The target is a DUF1643 domain-containing protein from Nostocales, or possibly one domain of it. The site is mostly helical, with a short stretch of strand and a few loop residues, and the design facing it is a 70-residue minibinder that makes contact through two helices.

Target sequence: MEIKRYAEIDSTKKYRYLLGRKWDENLPQVTFVMLNPSTADDQKDDRTLTRCITFAKSWGYGSLEVVNLFAYRATDPDKLFQINDPVGSENNTWIQLAINRADLIIVAWGGNKYPTLKNRNAEVLSLISSLGKTLYSLGKLTADGHPRHPVRLSSSTERKPFIGLHHSNI

Starting binder: SEEAEEQERRDREIIRSLEEMSFAVNAMQQAEAGSDDEETKRMLRLMMRAVDQALTDQLRLRRAHQAAAQ

Modelled complex:
Amino acid sequence: MEIKRYAEIDSTKKYRYLLGRKWDENLPQVTFVMLNPSTADDQKDDRTLTRCITFAKSWGYGSLEVVNLFAYRATDPDKLFQINDPVGSENNTWIQLAINRADLIIVAWGGNKYPTLKNRNAEVLSLISSLGKTLYSLGKLTADGHPRHPVRLSSSTERKPFIGLHHSNI
Amino acid sequence: SEEAEEQERRDREIIRSLEEMSFAVNAMQQAEAGSDDEETKRMLRLMMRAVDQALTDQLRLRRAHQAAAQ
């Protein structure tokens, strides 16, 4: 079965706003919200994307999109602290579009100092919350309360509702 | 330069406008979820796809213009 592949990369190649893979048009779509892009593009998969595809297929989904807290492409996330604009000017719009298209939203940006850079995790959570969508994490949170990155997780890891920084239950 | 600062300001205004239009897509999605009429739901999905495509095309066009200017 042929996989449809696409990416939205800026003209400088330094920012990737969106990455997509579609293998069954008749099945629902999942969006992953991660930290920042690494090496994947419209043609090439990386290890993280391969893990996301495996999860999506195991849940009965036909496509996925990846968006990020920061659109700046770097294998080493410490680079995000070294540049003026790690977010990218189009990133919020691409996040909104991907969230609007999603039947399932997985937050998976990992822990440590990175998601809170420039208050970004809170900004993106606020943006997604204004769209009225339910969020999920992959299993339990990190020790510091962030949703786990998919690379080191077992293929059998289950989705859990993600509450974020704000208590959204009544 | 003043010209570069003005272009950056104009770019921010365009990006803000596109973000506002994406809320229109979300509003259509809320209306679709709240409708019991399947024909109304189908029409809203078509409209959402059309607006989503138009926003995507505008973002791509903006990037193509920026690349040509470099």

Every structure and binding effect here is a computed prediction, not a measurement. Each variant is compared with the baseline, meaning the best design so far. Residues belong to the binder unless I assign them to the target.

## Variant 1: position 15

Flag on Ile15 to Arg: a predicted affinity loss. Ile15, in the first helix, rests against the target's Glu90. Arginine might seem a natural partner for glutamate, but it finds no stable contact, and Arg62 loses its own salt bridge to that glutamate. Ile15 stays.

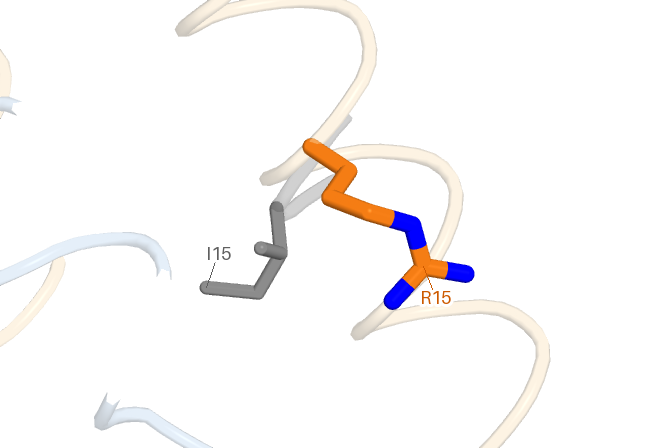
Ile15 to Arg, with the old binder overlaid on the new pose, the old side chain gray and the new one orange; target residues, blue in close-ups, are too distant to appear here. Dashes in these pictures mark polar contacts in a single prediction; the text goes by what most predictions agree on, which may be fewer bonds.

## Variant 2: position 18

Here's the takeaway for Leu18 to Lys: predicted binding deteriorates sharply. Leu18 only grazes the target's Thr93, yet with lysine no reliable bound arrangement emerges. So light a contact doesn't explain this, though the leucine may support the binder's own helix packing. It is retained.

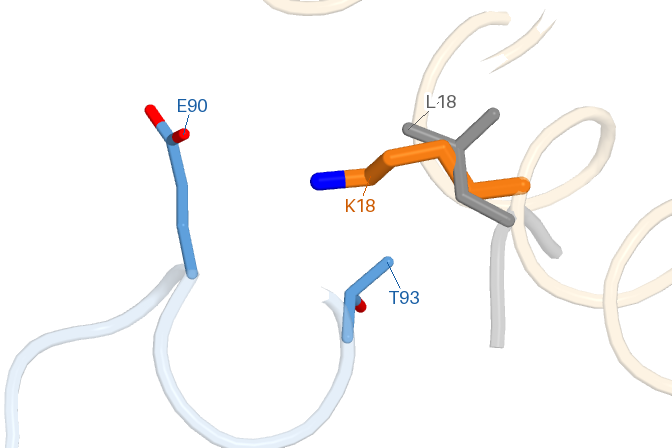
Leu18 to Lys, beside the target's Glu90 and Thr93.

## Variant 3: positions 15, 63 and 67

With Ile15 to Lys, Arg63 to Tyr and Ala67 to Thr, modelled binding is far weaker than in the baseline. Arg63, in the second helix, normally forms salt bridges with the target's Glu8 and Glu90, which neutral tyrosine cannot do. That is a plausible cost, but the new pose is uncertain and no substitution is isolated. None is kept.

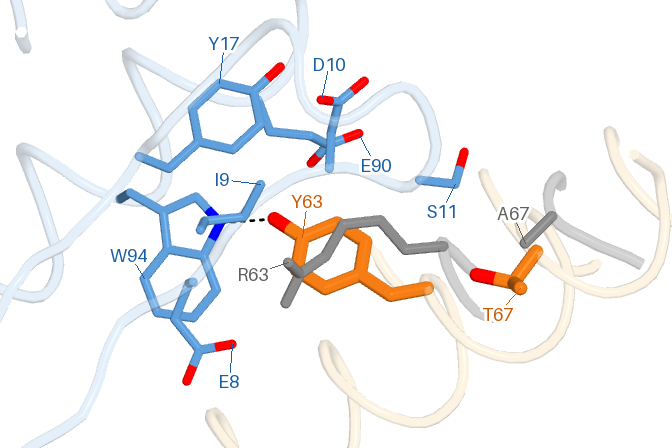
Arg63 to Tyr and Ala67 to Thr, near the target's Glu8, Ser11 and Glu90.

## Variant 4: positions 25, 56 and 62

Flag on Val25 to Gln, Thr56 to Tyr and Arg62 to Tyr: a large predicted affinity loss. The original residues lie against the target's Asn100, Trp94 and Glu90, respectively. The variant cannot be placed with confidence, so crowding by the rings and removal of Arg62's charge are only possible reasons. The baseline stands.

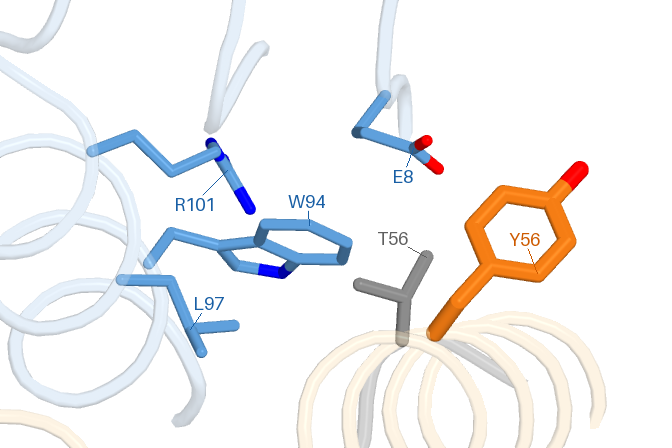
Thr56 to Tyr, overlaid on the earlier design's pose, with the target's Glu8, Trp94, Leu97 and Arg101.

## Variant 5: position 55

The takeaway for Leu55 to Val: predicted binding improves greatly. Both side chains pack from the second helix onto the target's Leu97, and Ser22 actually loses a hydrogen bond to the target's Gln96, so the contacts don't explain the gain. Perhaps the shorter hydrophobic side chain lets the helix seat more comfortably. This becomes the baseline.

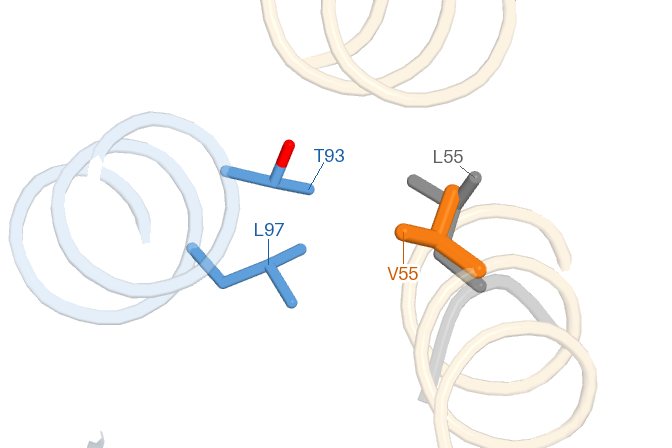
Leu55 to Val, with the target's Thr93 and Leu97.

## Variant 6: positions 52, 59 and 63

In the variant combining Asp52 to Glu, Leu59 to Phe and Arg63 to Ala, binding is expected to be much weaker than in the baseline. Glu52 leans on the target's Leu97 instead of forming Asp52's salt bridge to the target's Arg101. Ala63 gives up the salt bridge to the target's Glu8 and the hydrogen bond to its Ile9 backbone, while Phe59 keeps leucine's partners. Lost charge pairing could be responsible, though the larger ring isn't cleared. All are dropped.

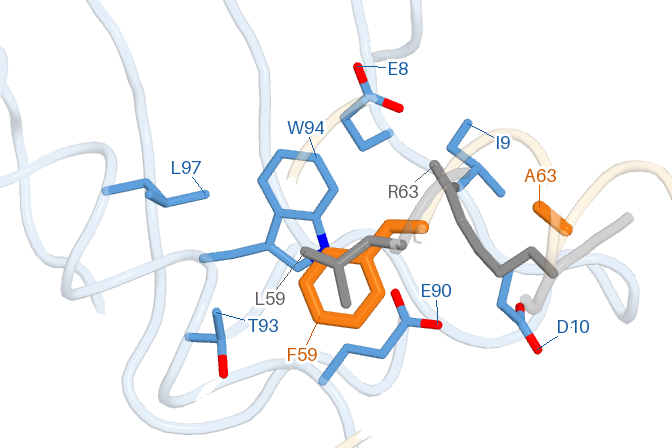
Leu59 to Phe and Arg63 to Ala, with the target's Glu8, Ile9, Glu90, Thr93 and Trp94.

## Variant 7: positions 26, 29 and 62

Flag on Asn26 to Tyr, Gln29 to Ile and Arg62 to Phe: a computed affinity loss. Tyr26 and Ile29 still touch the target, but the hydrogen bonds to its Lys133 and its Leu131 and Asn100 backbones disappear. Phe62 merely brushes the target's Glu90, where arginine made a salt bridge. Nonpolar contact apparently fails to repay these polar losses, and the baseline is unchanged.

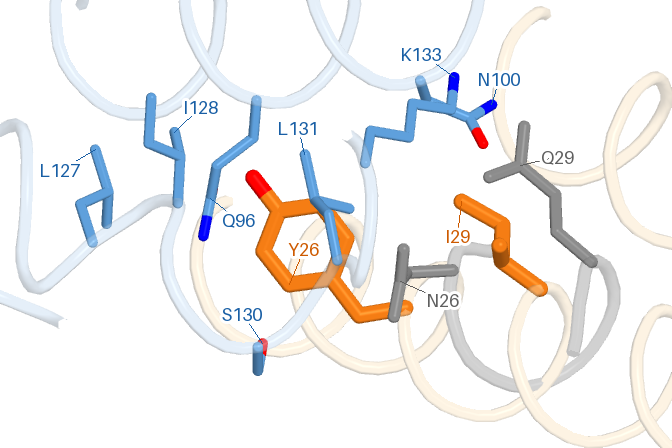
Asn26 to Tyr and Gln29 to Ile, with the target's Gln96, Asn100, Leu131 and Lys133.

## Variant 8: position 60

Here's the takeaway for Arg60 to His: predicted binding holds steady. The salt bridge to the target's Glu8 becomes a hydrogen bond plus packing, while Arg63 loses its hydrogen bond to the target's Ile9 backbone. The exchange seems about even, so Arg60 remains.

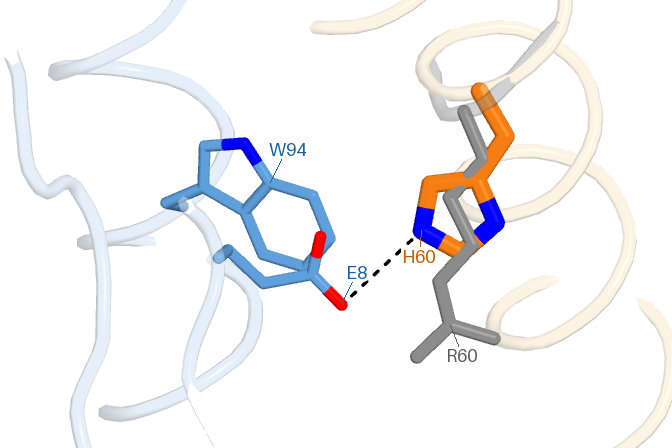
Arg60 to His, with the target's Glu8 and Trp94.

## Variant 9: positions 26, 29 and 55

With Asn26 to Glu, Gln29 to Ser and Val55 to Trp, modelled binding is far weaker than in the baseline. No dependable pose shows what becomes of the hydrogen bonds from Asn26 and Gln29. Tryptophan may be too big opposite the target's Leu97, which would fit valine outperforming leucine, but its effect isn't separable here. Nothing carries forward.

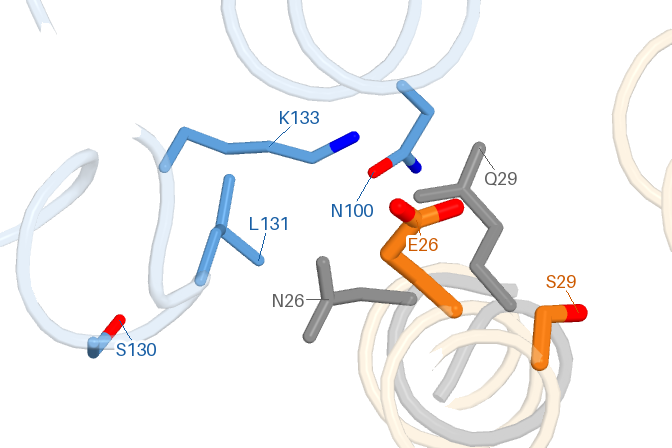
Asn26 to Glu and Gln29 to Ser, overlaid on the earlier design's pose, with the target's Asn100, Leu131 and Lys133.

## Variant 10: positions 18, 63 and 67

Flag on Leu18 to Val, Arg63 to Ile and Ala67 to Gly: a steep drop in predicted affinity. The complex is too uncertain to read new contacts from. Isoleucine cannot reproduce Arg63's polar bonds to the target's Glu8 and Ile9, and glycine tends to destabilize helices, so several causes are possible. The set is discarded.

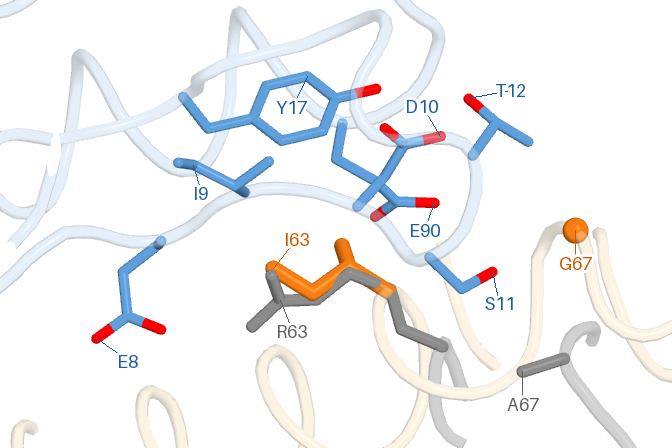
Arg63 to Ile and Ala67 to Gly, with the target's Glu8, Ile9, Asp10, Ser11 and Glu90.

## Variant 11: position 59

The takeaway for Leu59 to Trp: computed binding deteriorates badly. Leucine nestles among the target's Glu90, Thr93 and Trp94, and tryptophan loses the threonine contact. On the other helix, Phe23's packing and Asn26's hydrogen bond with the target's Leu131 also go, suggesting that the bulky ring shifts the binder. Leu59 stays.

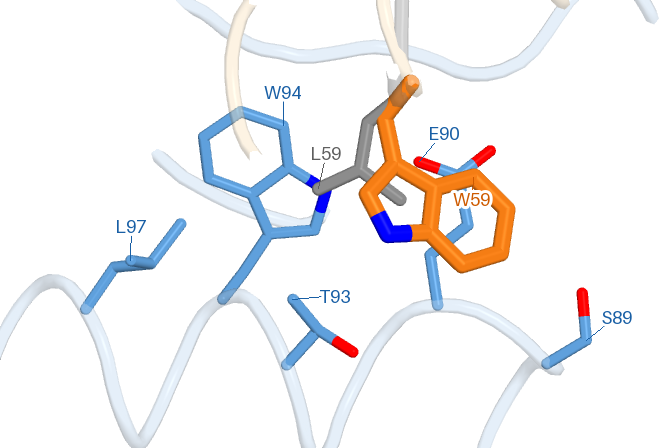
Leu59 to Trp, among the target's Glu90, Thr93, Trp94 and Leu97.

## Variant 12: positions 22, 26 and 67

In the variant with Ser22 to Leu, Asn26 to Ala and Ala67 to Ile, predicted binding is stronger than in the baseline. Leu22 keeps contact with the target's Gln96 and reaches its hydrophobic Leu97. Ile67 packs against the target's Ser11, which alanine hardly reached, while Ala26 gives up the hydrogen bond to the target's Leu131 backbone.

Elsewhere, Glu19 gains a hydrogen bond to the target's Thr93, and Met48 meets the target's Asn100. Added packing may outweigh the lost polar contacts, but the credit belongs to the set. All three enter the baseline.

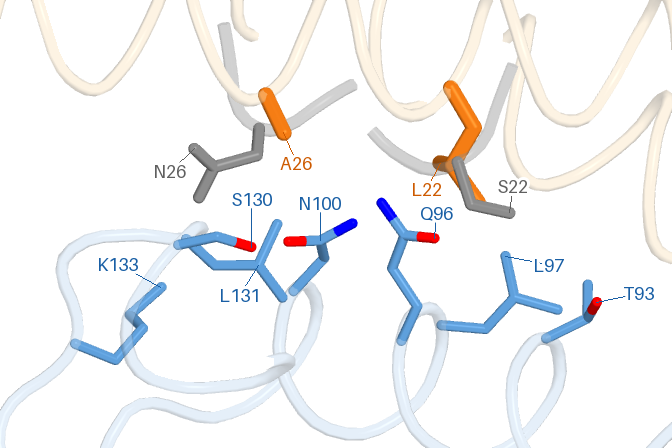
Ser22 to Leu and Asn26 to Ala, with the target's Gln96, Leu97, Asn100 and Leu131.

## Variant 13: positions 23, 45 and 60

Flag on Phe23 to Leu, Arg45 to Ala and Arg60 to His: essentially no change in predicted affinity. Leu23 settles on the target's Leu131, whereas phenylalanine now only skims the surface. Position 45 has no lasting contact either way, and His60 again hydrogen-bonds to the target's Glu8 in place of a salt bridge. The baseline is kept.

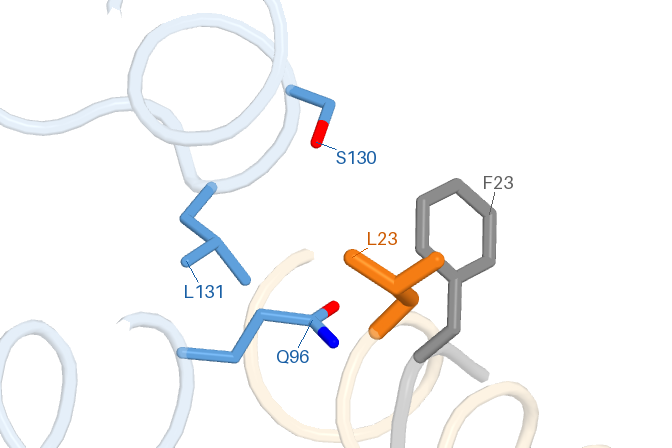
Phe23 to Leu, with the target's Gln96, Ser130 and Leu131.

## Variant 14: positions 22, 60 and 66

Here's the takeaway for Leu22 to Ser, Arg60 to His and Gln66 to Leu: predicted binding deteriorates. Ser22 regains a backbone hydrogen bond with the target's Asn100 but no longer reaches its Leu97, and Leu66 loses the hydrogen bond to the target's Ser11. Since His60 was tolerated before, those two are the likelier causes. None is adopted.

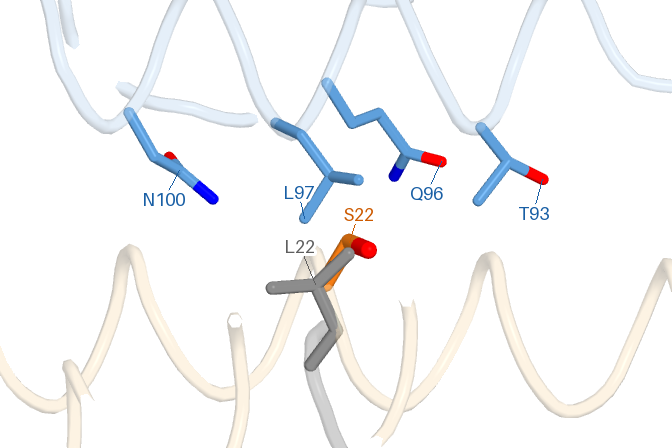
Leu22 to Ser, with the target's Thr93, Gln96, Leu97 and Asn100.

## Variant 15: positions 23, 66 and 67

With Phe23 to Leu, Gln66 to Leu and Ile67 to Glu, modelled binding is about as strong as in the baseline. Leu23 rests on the target's Ser130. Leu66 lets go of the target's Ser11, but Glu67 hydrogen-bonds to that serine's side chain and backbone, possibly compensating for its neighbour. The baseline stands.

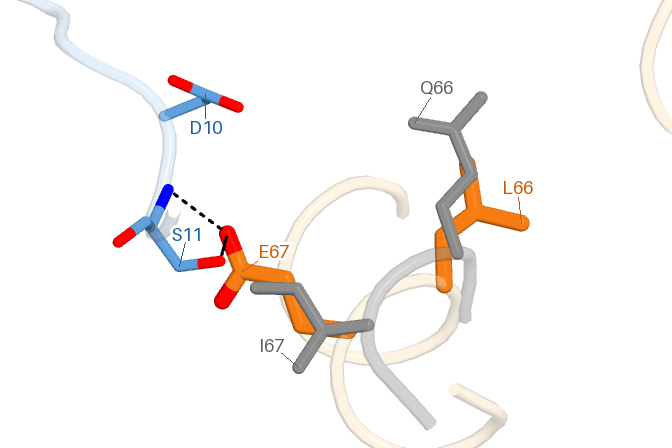
Ile67 to Glu and Gln66 to Leu, with the old binder overlaid on the new pose, near the target's Asp10 and Ser11.

## Variant 16: positions 22, 23 and 48

Flag on Leu22 to Met, Phe23 to Gln and Met48 to Asn: a predicted no-op for affinity. Met22 preserves packing on the target's Gln96 and Leu97, while Gln23 and Asn48 hydrogen-bond to its Gln96 and Asn100, respectively. Gln66 and Gln70 lose hydrogen bonds to the target's Ser11, perhaps cancelling any benefit. These substitutions are left out.

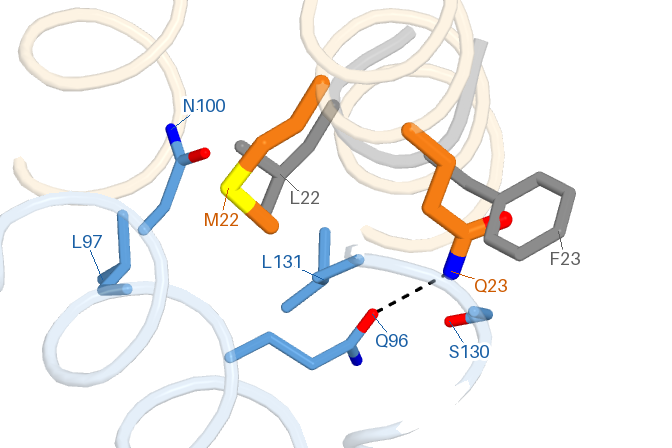
Leu22 to Met and Phe23 to Gln, with the target's Gln96, Leu97 and Asn100.

## Variant 17: positions 56, 62 and 66

The takeaway for Thr56 to Gln, Arg62 to Ser and Gln66 to Asn: expected binding deteriorates sharply. Gln56 stays on the target's Trp94 but lacks threonine's hydrogen bond to its Arg101. The shorter Ser62 and Asn66 disengage from the target's Glu90 and Ser11, and Arg63 loses its hold on the target's Ile9. The second helix seems to loosen at several polar anchors together, and the variant is set aside.

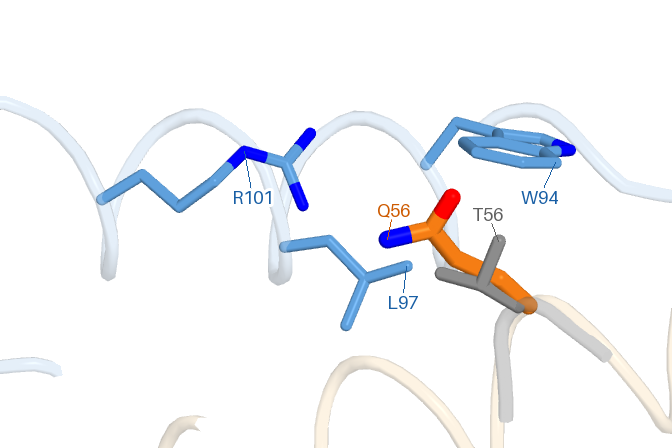
Thr56 to Gln, with the target's Trp94, Leu97 and Arg101.

## What this target wants

The best design is variant 12, carrying Leu55 to Val, Ser22 to Leu, Asn26 to Ala and Ala67 to Ile. It is predicted to bind far better than the starting binder, with a confidently modelled interface.

Final sequence: SEEAEEQERRDREIIRSLEEMLFAVAAMQQAEAGSDDEETKRMLRLMMRAVDQAVTDQLRLRRAHQIAAQ

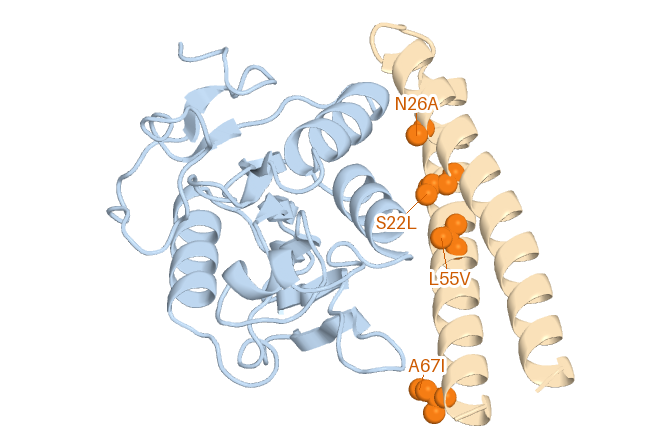
The whole final complex, with the target pale blue, the binder pale orange and side chains that differ from the start as orange spheres.

The predictions favor modestly sized hydrophobic side chains at the centre: Val55 on the target's Leu97, and Leu59 against its Glu90 and Trp94. Valine at 55 is the only gain traced to a single substitution. Leucine or methionine at 22 also reaches the target's Leu97, though that evidence comes from combined changes.

Around this centre, they favor complementary charges and hydrogen bonds: Asp52 and Thr56 facing the target's Arg101, Arg62 facing its Glu90, and Arg63 facing its Glu8 and Ile9 backbone. Every variant replacing Arg62 or Arg63 fares worse, although neither is changed alone. There is more freedom at 60, which accepts histidine, and apparently at 23 and in how 66 and 67 meet the target's Ser11.

The predictions argue against tryptophan at 59, extra bulk at 55, arginine at 15, lysine at 18, and trading the second helix's salt bridges for nonpolar contact alone.